# Redesigning a minibinder for a Pseudoalteromonas chalcone isomerase domain-containing protein

Target sequence: MYKRQGNYSAGTHPIKFKLTYLRDFEAKEIVKATNEQWEHLGKKGLADKYDSKLLSIWPDIKKGDSLTLITNEQGMSTFYHNDEKIGEINEPQFSSDFLAIWLDKKTSEPKLRKQLLGN

Starting binder: MKLSSKEKIKRIEKEVIALYDEYEKSGEPIKDFLEKVKKIFEDNGFRVIAEDPDGLAFPAKDDDGNTKYIVPAEYFGAQAFFVLEKNKKQ

The two are predicted to dock like this:
């Protein structure tokens, strides 16, 4: 009955993860929030590794805009703003670390994680 | 004449964004806003799987079980729709 796999495991690919924002956000605010969530998960050093790349890829967000991550079978990340490709991060560990913000068991939003995973 | 799930999702997003603007202006309780969002999803053929009065999101699936939509009221100082899909191979 409930033997179906609803769980996420790190390294599951391909994956599409889309956020459609209900408020305006500056790109630097999204990067700051991302780093805060990585720190909450105990993932150190990711700001040094990714901040410049994320700031080069992510635009300022207007209300109603979406930011979408699509991974390929090898775990490489492609970002879209609305329907336009805006950049790639060719580091398979990035998609695992980014999605962990939402899908790790220690996420700051356990109810959202449960809803995203279909539990 | 039937819209695809992707086309329905785009319509839902437009409707919810407009509804969220009204919600911010009105000051209504978040649960009343979430009930209106639920109705928009159901009117477009998606089933709401779970409702949590303390939660700020609820899942919805189309009849094929694809696509999950979440409307959190607040987290990280942001509010957003989320869609997570596991793409099929090839």
């Amino acid at each position: 009955m409930y033997k179906r796999q609803g769980n996420y495991s790190a390294g599951t690919h391909p994956i599409k993860f889309k956020l459609t924002y209900l408020r305006d956000f500056e790109a630097k605010e999204i990067v700051k929030a991302t780093n805060e969530q990585w720190e909450h998960l105990g993932k150190k050093g990711l700001a040094d590794k990714y901040d410049s790349k994320l700031l080069s890829i992510w635009p300022d967000i207007k209300k109603g805009d979406s930011l979408t991550l699509i991974t390929n079978e090898q775990g490489m990340s492609t970002f879209y703003h609305n329907d336009e490709k805006i950049g790639e991060i060719n580091e398979p560990q990035f998609s695992s670390d980014f999605l962990a913000i939402w899908l790790d068991k220690k996420t700051s939003e356990p109810k959202l994680r449960k809803q995203l995973l279909g539990n | 004449m039937k819209l695809s799930s992707k086309e329905k999702i785009k319509r839902i997003e437009k409707e919810v964004i407009a509804l969220y603007d009204e919600y911010e202006k009105s000051g209504e309780p978040i649960k009343d806003f979430l009930e209106k969002v639920k109705k928009i999803f159901e009117d477009n053929g998606f089933r709401v799987i779970a409702e949590d009065p303390d939660g700020l999101a609820f899942p919805a699936k189309d009849d094929d079980g694809n696509t999950k939509y979440i409307v959190p009221a607040e987290y990280f100082g942001a509010q957003a729709f989320f869609v997570l899909e596991k793409n099929k191979k090839q």

Every structure and every effect on binding described here came from computation, not experiment.

## Round 1: A50G, L84Q, K89P

With A50G, L84Q and K89P on the binder, predicted binding fell far below the starting design, our baseline. The variant had no reliable pose. Of the three original residues, only L84 had steadily touched the target, resting against its F17, L103 and L116. A polar glutamine probably suited that greasy patch poorly, though the other changes may have contributed.

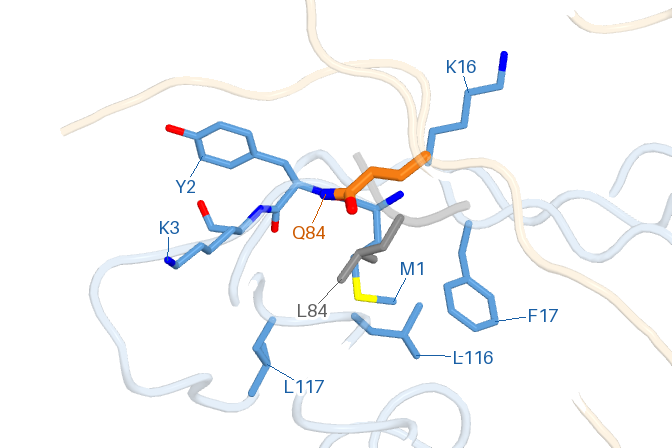
L84Q near target F17 and L116, with the old side chain in gray, the new one in orange and target residues in blue. The close-ups each come from a single predicted structure, whose polar contacts are dashed; some don't hold up in repeat predictions, and the text doesn't count them.

## Round 2: E13A, A80L

Modelled binding by the E13A, A80L variant trailed the baseline badly, and its placement was uncertain. E13 had formed a salt bridge with target K18 and a hydrogen bond with target T20, neither possible for an alanine side chain. A80 had sat against target Y21, where leucine may have been too bulky.

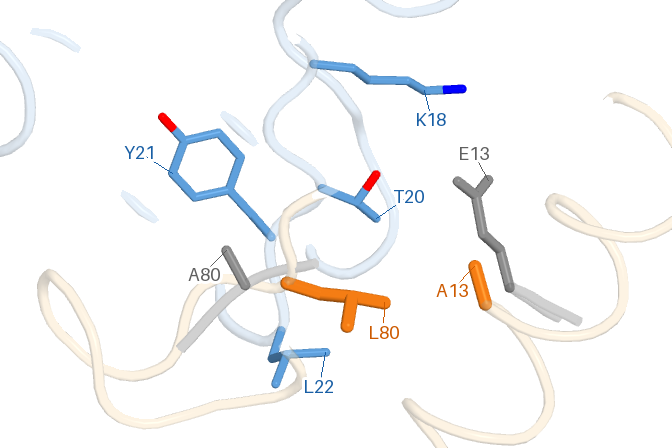
A80L and E13A beside target K18, T20, Y21 and L22.

## Round 3: L84M, K88R

Predicted binding deteriorated with L84M and K88R. Methionine kept leucine's target partners, F17, L103 and L116, while arginine gave up a faint contact with target P14. Nearby, binder N87 lost its backbone hydrogen bond to P14. Flexible methionine may have fitted less snugly, but the contacts did not settle the cause.

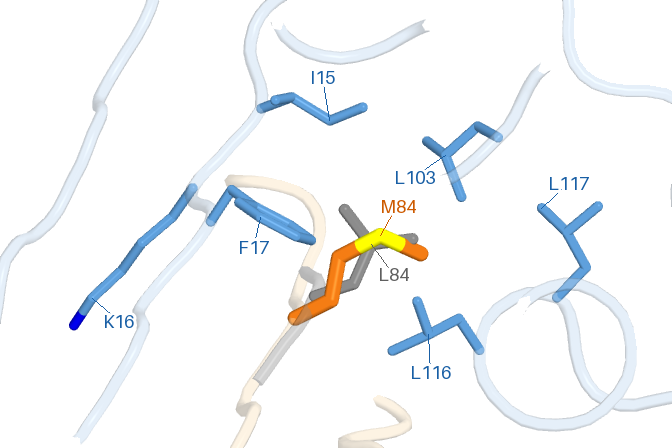
L84M among target F17, L103 and L116.

## Round 4: I17Q, G77I, F82L

The computed affinity of the I17Q, G77I, F82L variant sank far below the baseline, and no trustworthy pose emerged. F82 had nestled among target F17, L19, W102 and L112, a pocket that leucine might underfill. I17 had leaned on target K63 and G64, and G77 had grazed target F25 from a loop that may need glycine's flexibility. Any of the three could have been responsible.

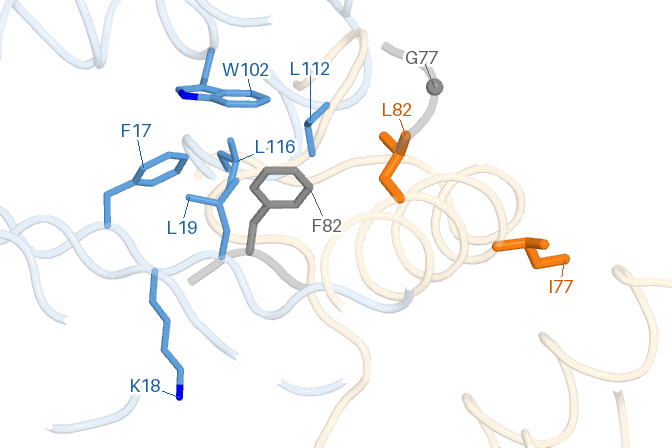
F82L and G77I, laid onto the earlier pose, with target F17, L19, W102 and L112.

## Round 5: E24V, P59A

The E24V, P59A variant was predicted to bind much like the baseline, which stayed in place. Valine gave up E24's salt bridge with target R23, while A59 brushed target Q115, and binder K68 gained a hydrogen bond to that residue's backbone. The salt bridge was apparently dispensable, or its loss was offset.

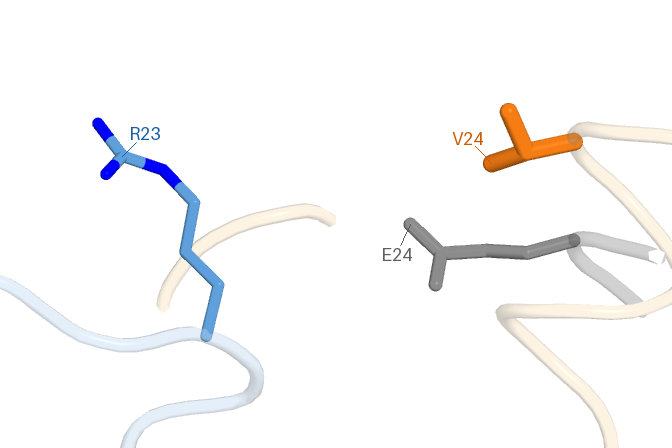
E24V next to target R23.

## Round 6: D54N, K68M, Q79N

As for D54N, K68M and Q79N, the binder ended up with weaker predicted binding. N79 preserved the backbone hydrogen bond and packing with target L22. The other two changes removed charges and light contacts, from D54 to target K111 and from K68 to target residues 115–118. Binder I70 also slipped off target Q115 and L116.

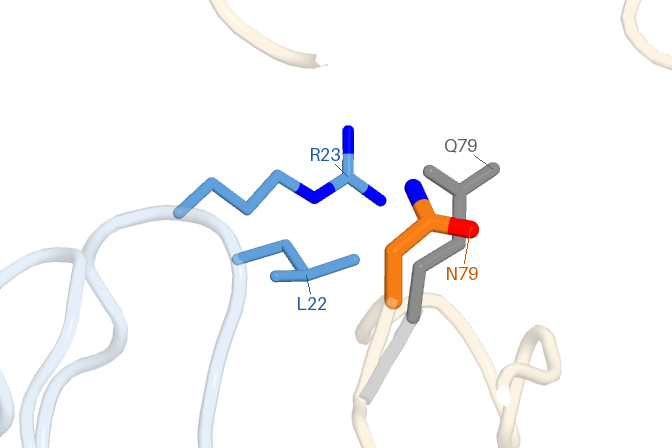
Q79N beside target L22 and R23.

## Round 7: D54N, K68Y

D54N with K68Y brought predicted binding down. Neither new side chain held a target contact, and binder I70 again left target Q115 and L116. Seeing this pattern without Q79N suggested that D54, K68 or both helped seat this side of the binder.

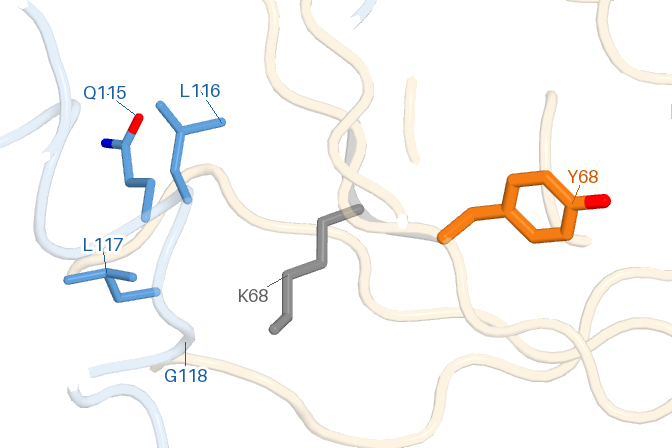
K68Y near target Q115, L116, L117 and G118.

## Round 8: K68Y, E85D, N87P

Computed binding by the K68Y, E85D, N87P variant fell short of the baseline. D85 kept the backbone hydrogen bond to target K16 but no longer packed against it. Proline touched more of the target, including I15, but lacks a backbone NH, and the hydrogen bond to target P14 disappeared. Y68 again found no partner.

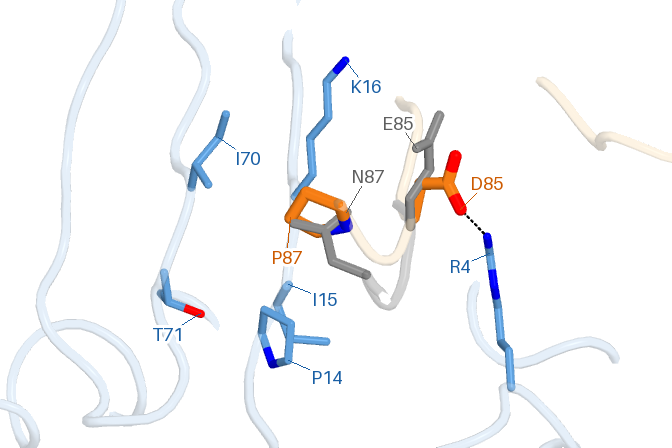
N87P and E85D near target P14, I15 and K16.

## Round 9: E24R, Y75F, A80V

Predicted binding worsened with E24R, Y75F and A80V, and the pose became unreliable. E24R put a positive charge where glutamate had paired with target R23. Y75F removed the hydroxyl from a ring lying against target W102 and E109, and A80V added bulk beside target Y21. Repulsion, lost polarity and crowding were all plausible causes.

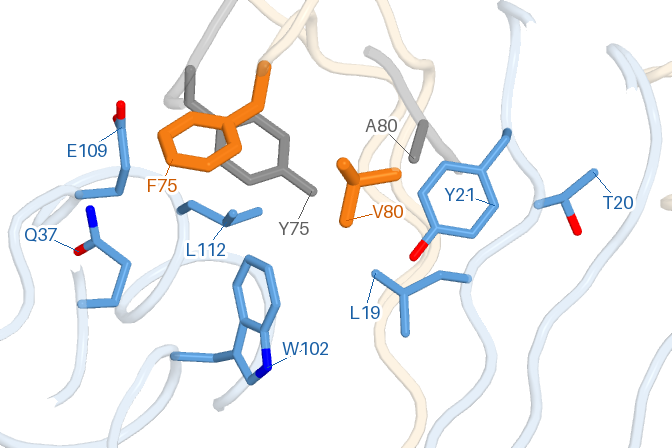
Y75F and A80V, laid onto the earlier pose, with target Y21, W102 and E109.

## Round 10: A78I, E85D

The modelled affinity of the A78I, E85D variant rose far above the baseline, and it became the new baseline. A78 had touched only target F25, whereas isoleucine reached both F25 and Y21. D85 retained the backbone hydrogen bond to target K16. Better hydrophobic packing at 78 was the likelier explanation, although A78I was not tested alone. The gain came even as the binder's helix lost salt bridges to target D83 and K18.

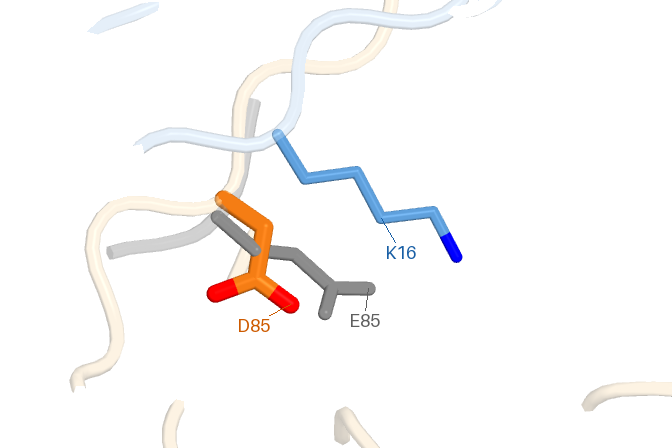
E85D beside target K16.

## Round 11: E35R, A60V, F76G

The E35R, A60V, F76G variant was a stronger binder in the prediction, and all three changes were carried forward. Positions 35 and 60 had no steady target contact before or after. F76 had lain against target E36 and Q37, while glycine only skimmed A33 and Q37. Removing the ring may have let the loop settle, since binder A73 now met target L112 and A80 met target L19.

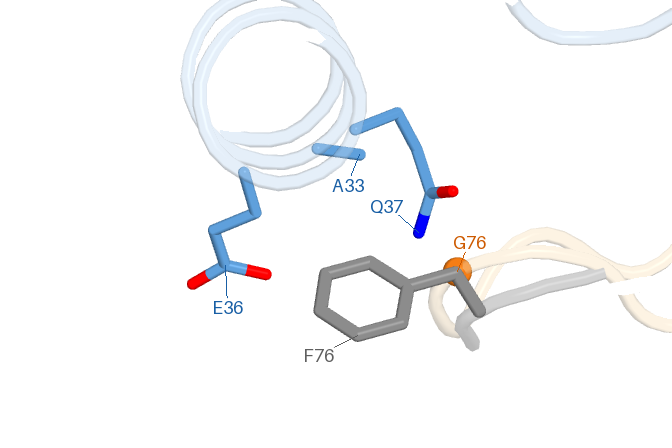
F76G near target A33, E36 and Q37.

## Round 12: I17H, L56T

I17H and L56T left the binder with much poorer predicted binding. I17 had packed against target L22, K63 and G64, but histidine retained only G64. Position 56 grazed target Q115 either way. A flat, polar ring was probably a poor substitute for isoleucine, though threonine could also have disturbed the binder's own packing.

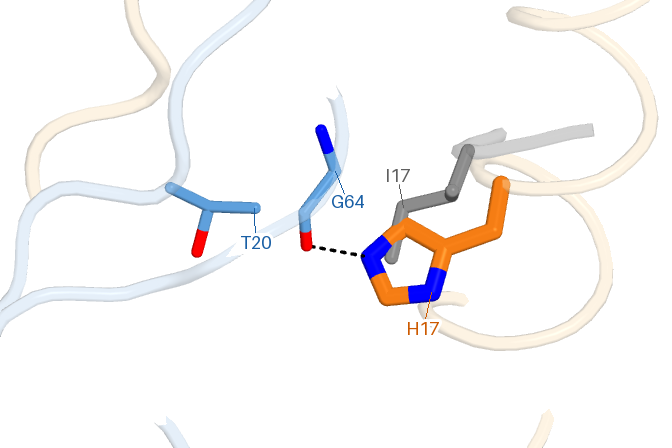
I17H near target T20 and G64, with the old binder laid onto the new pose.

## Round 13: E51K, L84W, K86E

E51K, L84W and K86E sent computed binding sharply down. K51 traded the baseline's salt bridge with target K114 for contacts with target N119. Tryptophan kept target F17 and L103 but exchanged I15 and L116 for Y8 and L117, and E86 moved from target I15 to T12. Binder F82 also lost target F17, hinting that the large indole had nudged the strand aside.

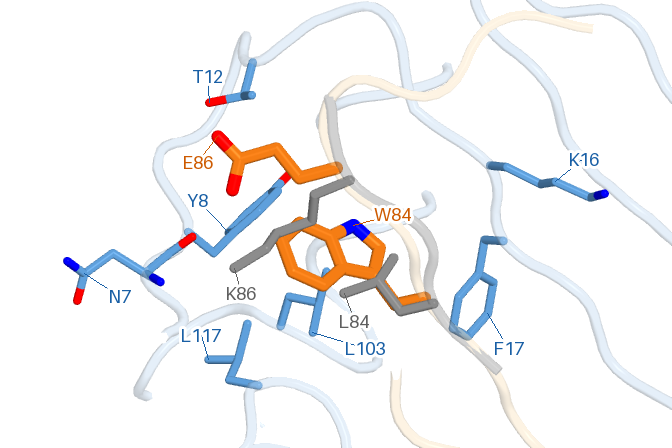
L84W and K86E with target Y8, T12, F17, L103 and L117.

## Round 14: A80L, K86E

Predicted binding by the A80L, K86E variant lagged far behind the baseline, and the pose shifted. Alanine had fitted against target L19 and Y21, but leucine made only glancing contacts, and E86 lost target I15. Every variant that enlarged position 80 had fared poorly, suggesting limited room there, although each carried other changes.

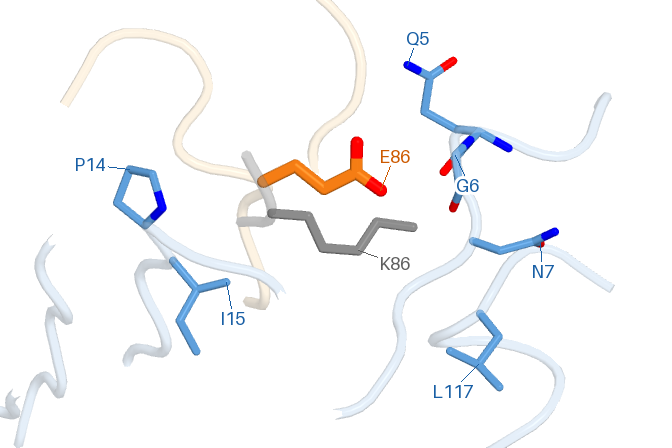
K86E near target P14 and I15.

## Round 15: E74K, L84K, K86A

Modelled binding deteriorated steeply with E74K, L84K and K86A, and the binder shifted on the target. K84 abandoned target I15, F17, L103 and L116 and touched only P14, as might be expected of a charge avoiding a hydrophobic pocket. K74 lost a faint contact with target E109, and A86 no longer reached target I15.

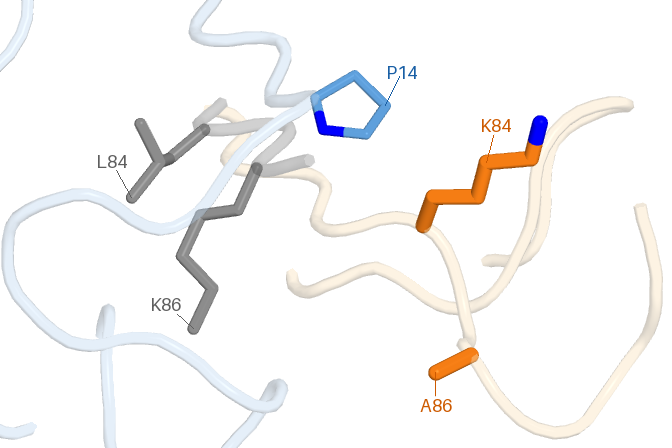
L84K and K86A near target P14, with the old binder laid onto the new pose.

## Round 16: D85E, K86P

The predicted affinity of the D85E, K86P variant stayed about level, and the baseline was kept. Glutamate made the same backbone hydrogen bond and packing with target K16 as aspartate, while proline only brushed target P14 and I15. That restoring E85 mattered so little pointed further toward A78I as the source of round 10's gain.

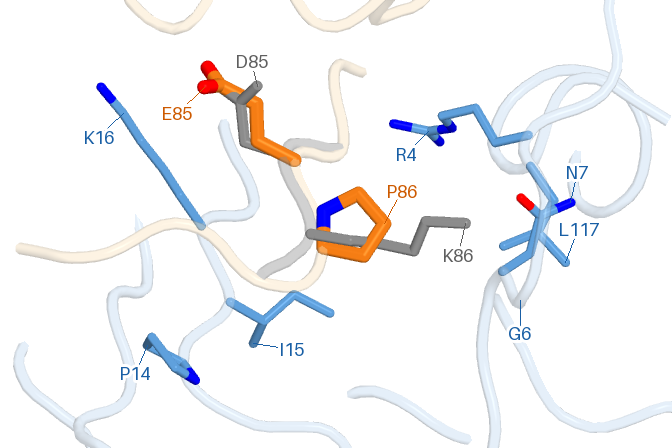
K86P and D85E near target P14, I15 and K16.

## Round 17: Y69V, D85Y

The Y69V, D85Y variant was computed to bind about as well as the baseline and was not adopted. Valine lost tyrosine's contact with target G118 and grazed Q115 and L116 instead. Y85 kept the interactions with target K16 and added a hydrogen bond to target K18. Position 85 seemed to work mainly through its backbone.

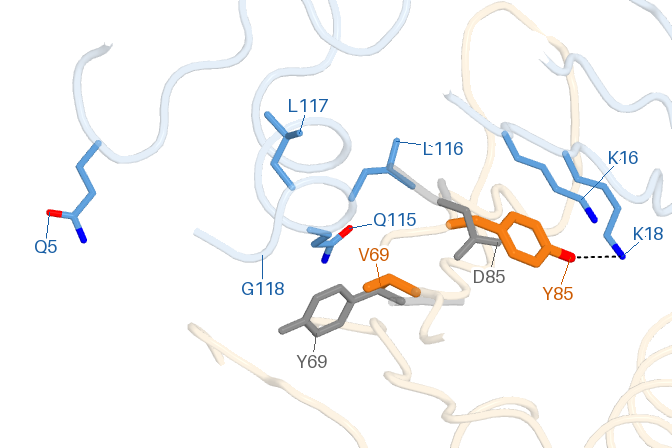
D85Y and Y69V with target K16, K18, Q115, L116 and G118.

## The final design

The best design came from round 11 and carried E35R, A60V, F76G, A78I and E85D. It had a confidently modelled interface and was predicted to bind far better than the start.

Final binder: MKLSSKEKIKRIEKEVIALYDEYEKSGEPIKDFLRKVKKIFEDNGFRVIAEDPDGLAFPVKDDDGNTKYIVPAEYGGIQAFFVLDKNKKQ

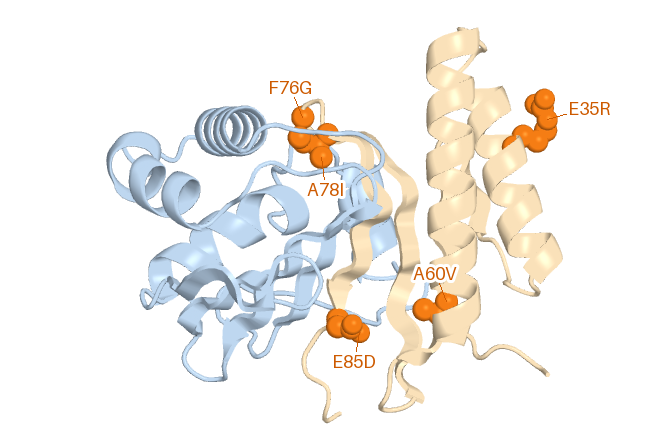
The whole final complex, with the target in pale blue, the binder in pale orange and the changed side chains as orange spheres.

## What this target wants

The predictions favor a binder strand that pairs with the target's strand, with binder positions 79, 81, 83 and 85 making backbone hydrogen bonds to target L22, T20, K18 and K16. Between those positions, side-chain size appears to matter. The favored pattern is isoleucine at 78 against target Y21 and F25, a small alanine at 80, phenylalanine at 82 beside target W102, and leucine at 84 against target F17, L103 and L116.

Around that strand, the models favor a hydrophobic I17 against target L22, Y75 against target W102, flexible glycines at 76 and 77, and acidic residues at 51, 52 and 54 facing target K111 and K114. Positions 24, 69 and 85 looked more forgiving.

Changes always came in groups, so the warnings are inferences. The predictions argue against extra bulk at 80, polar residues at 17, replacing K68, and any of the tested substitutes for L84, whether polar, charged, more flexible or larger.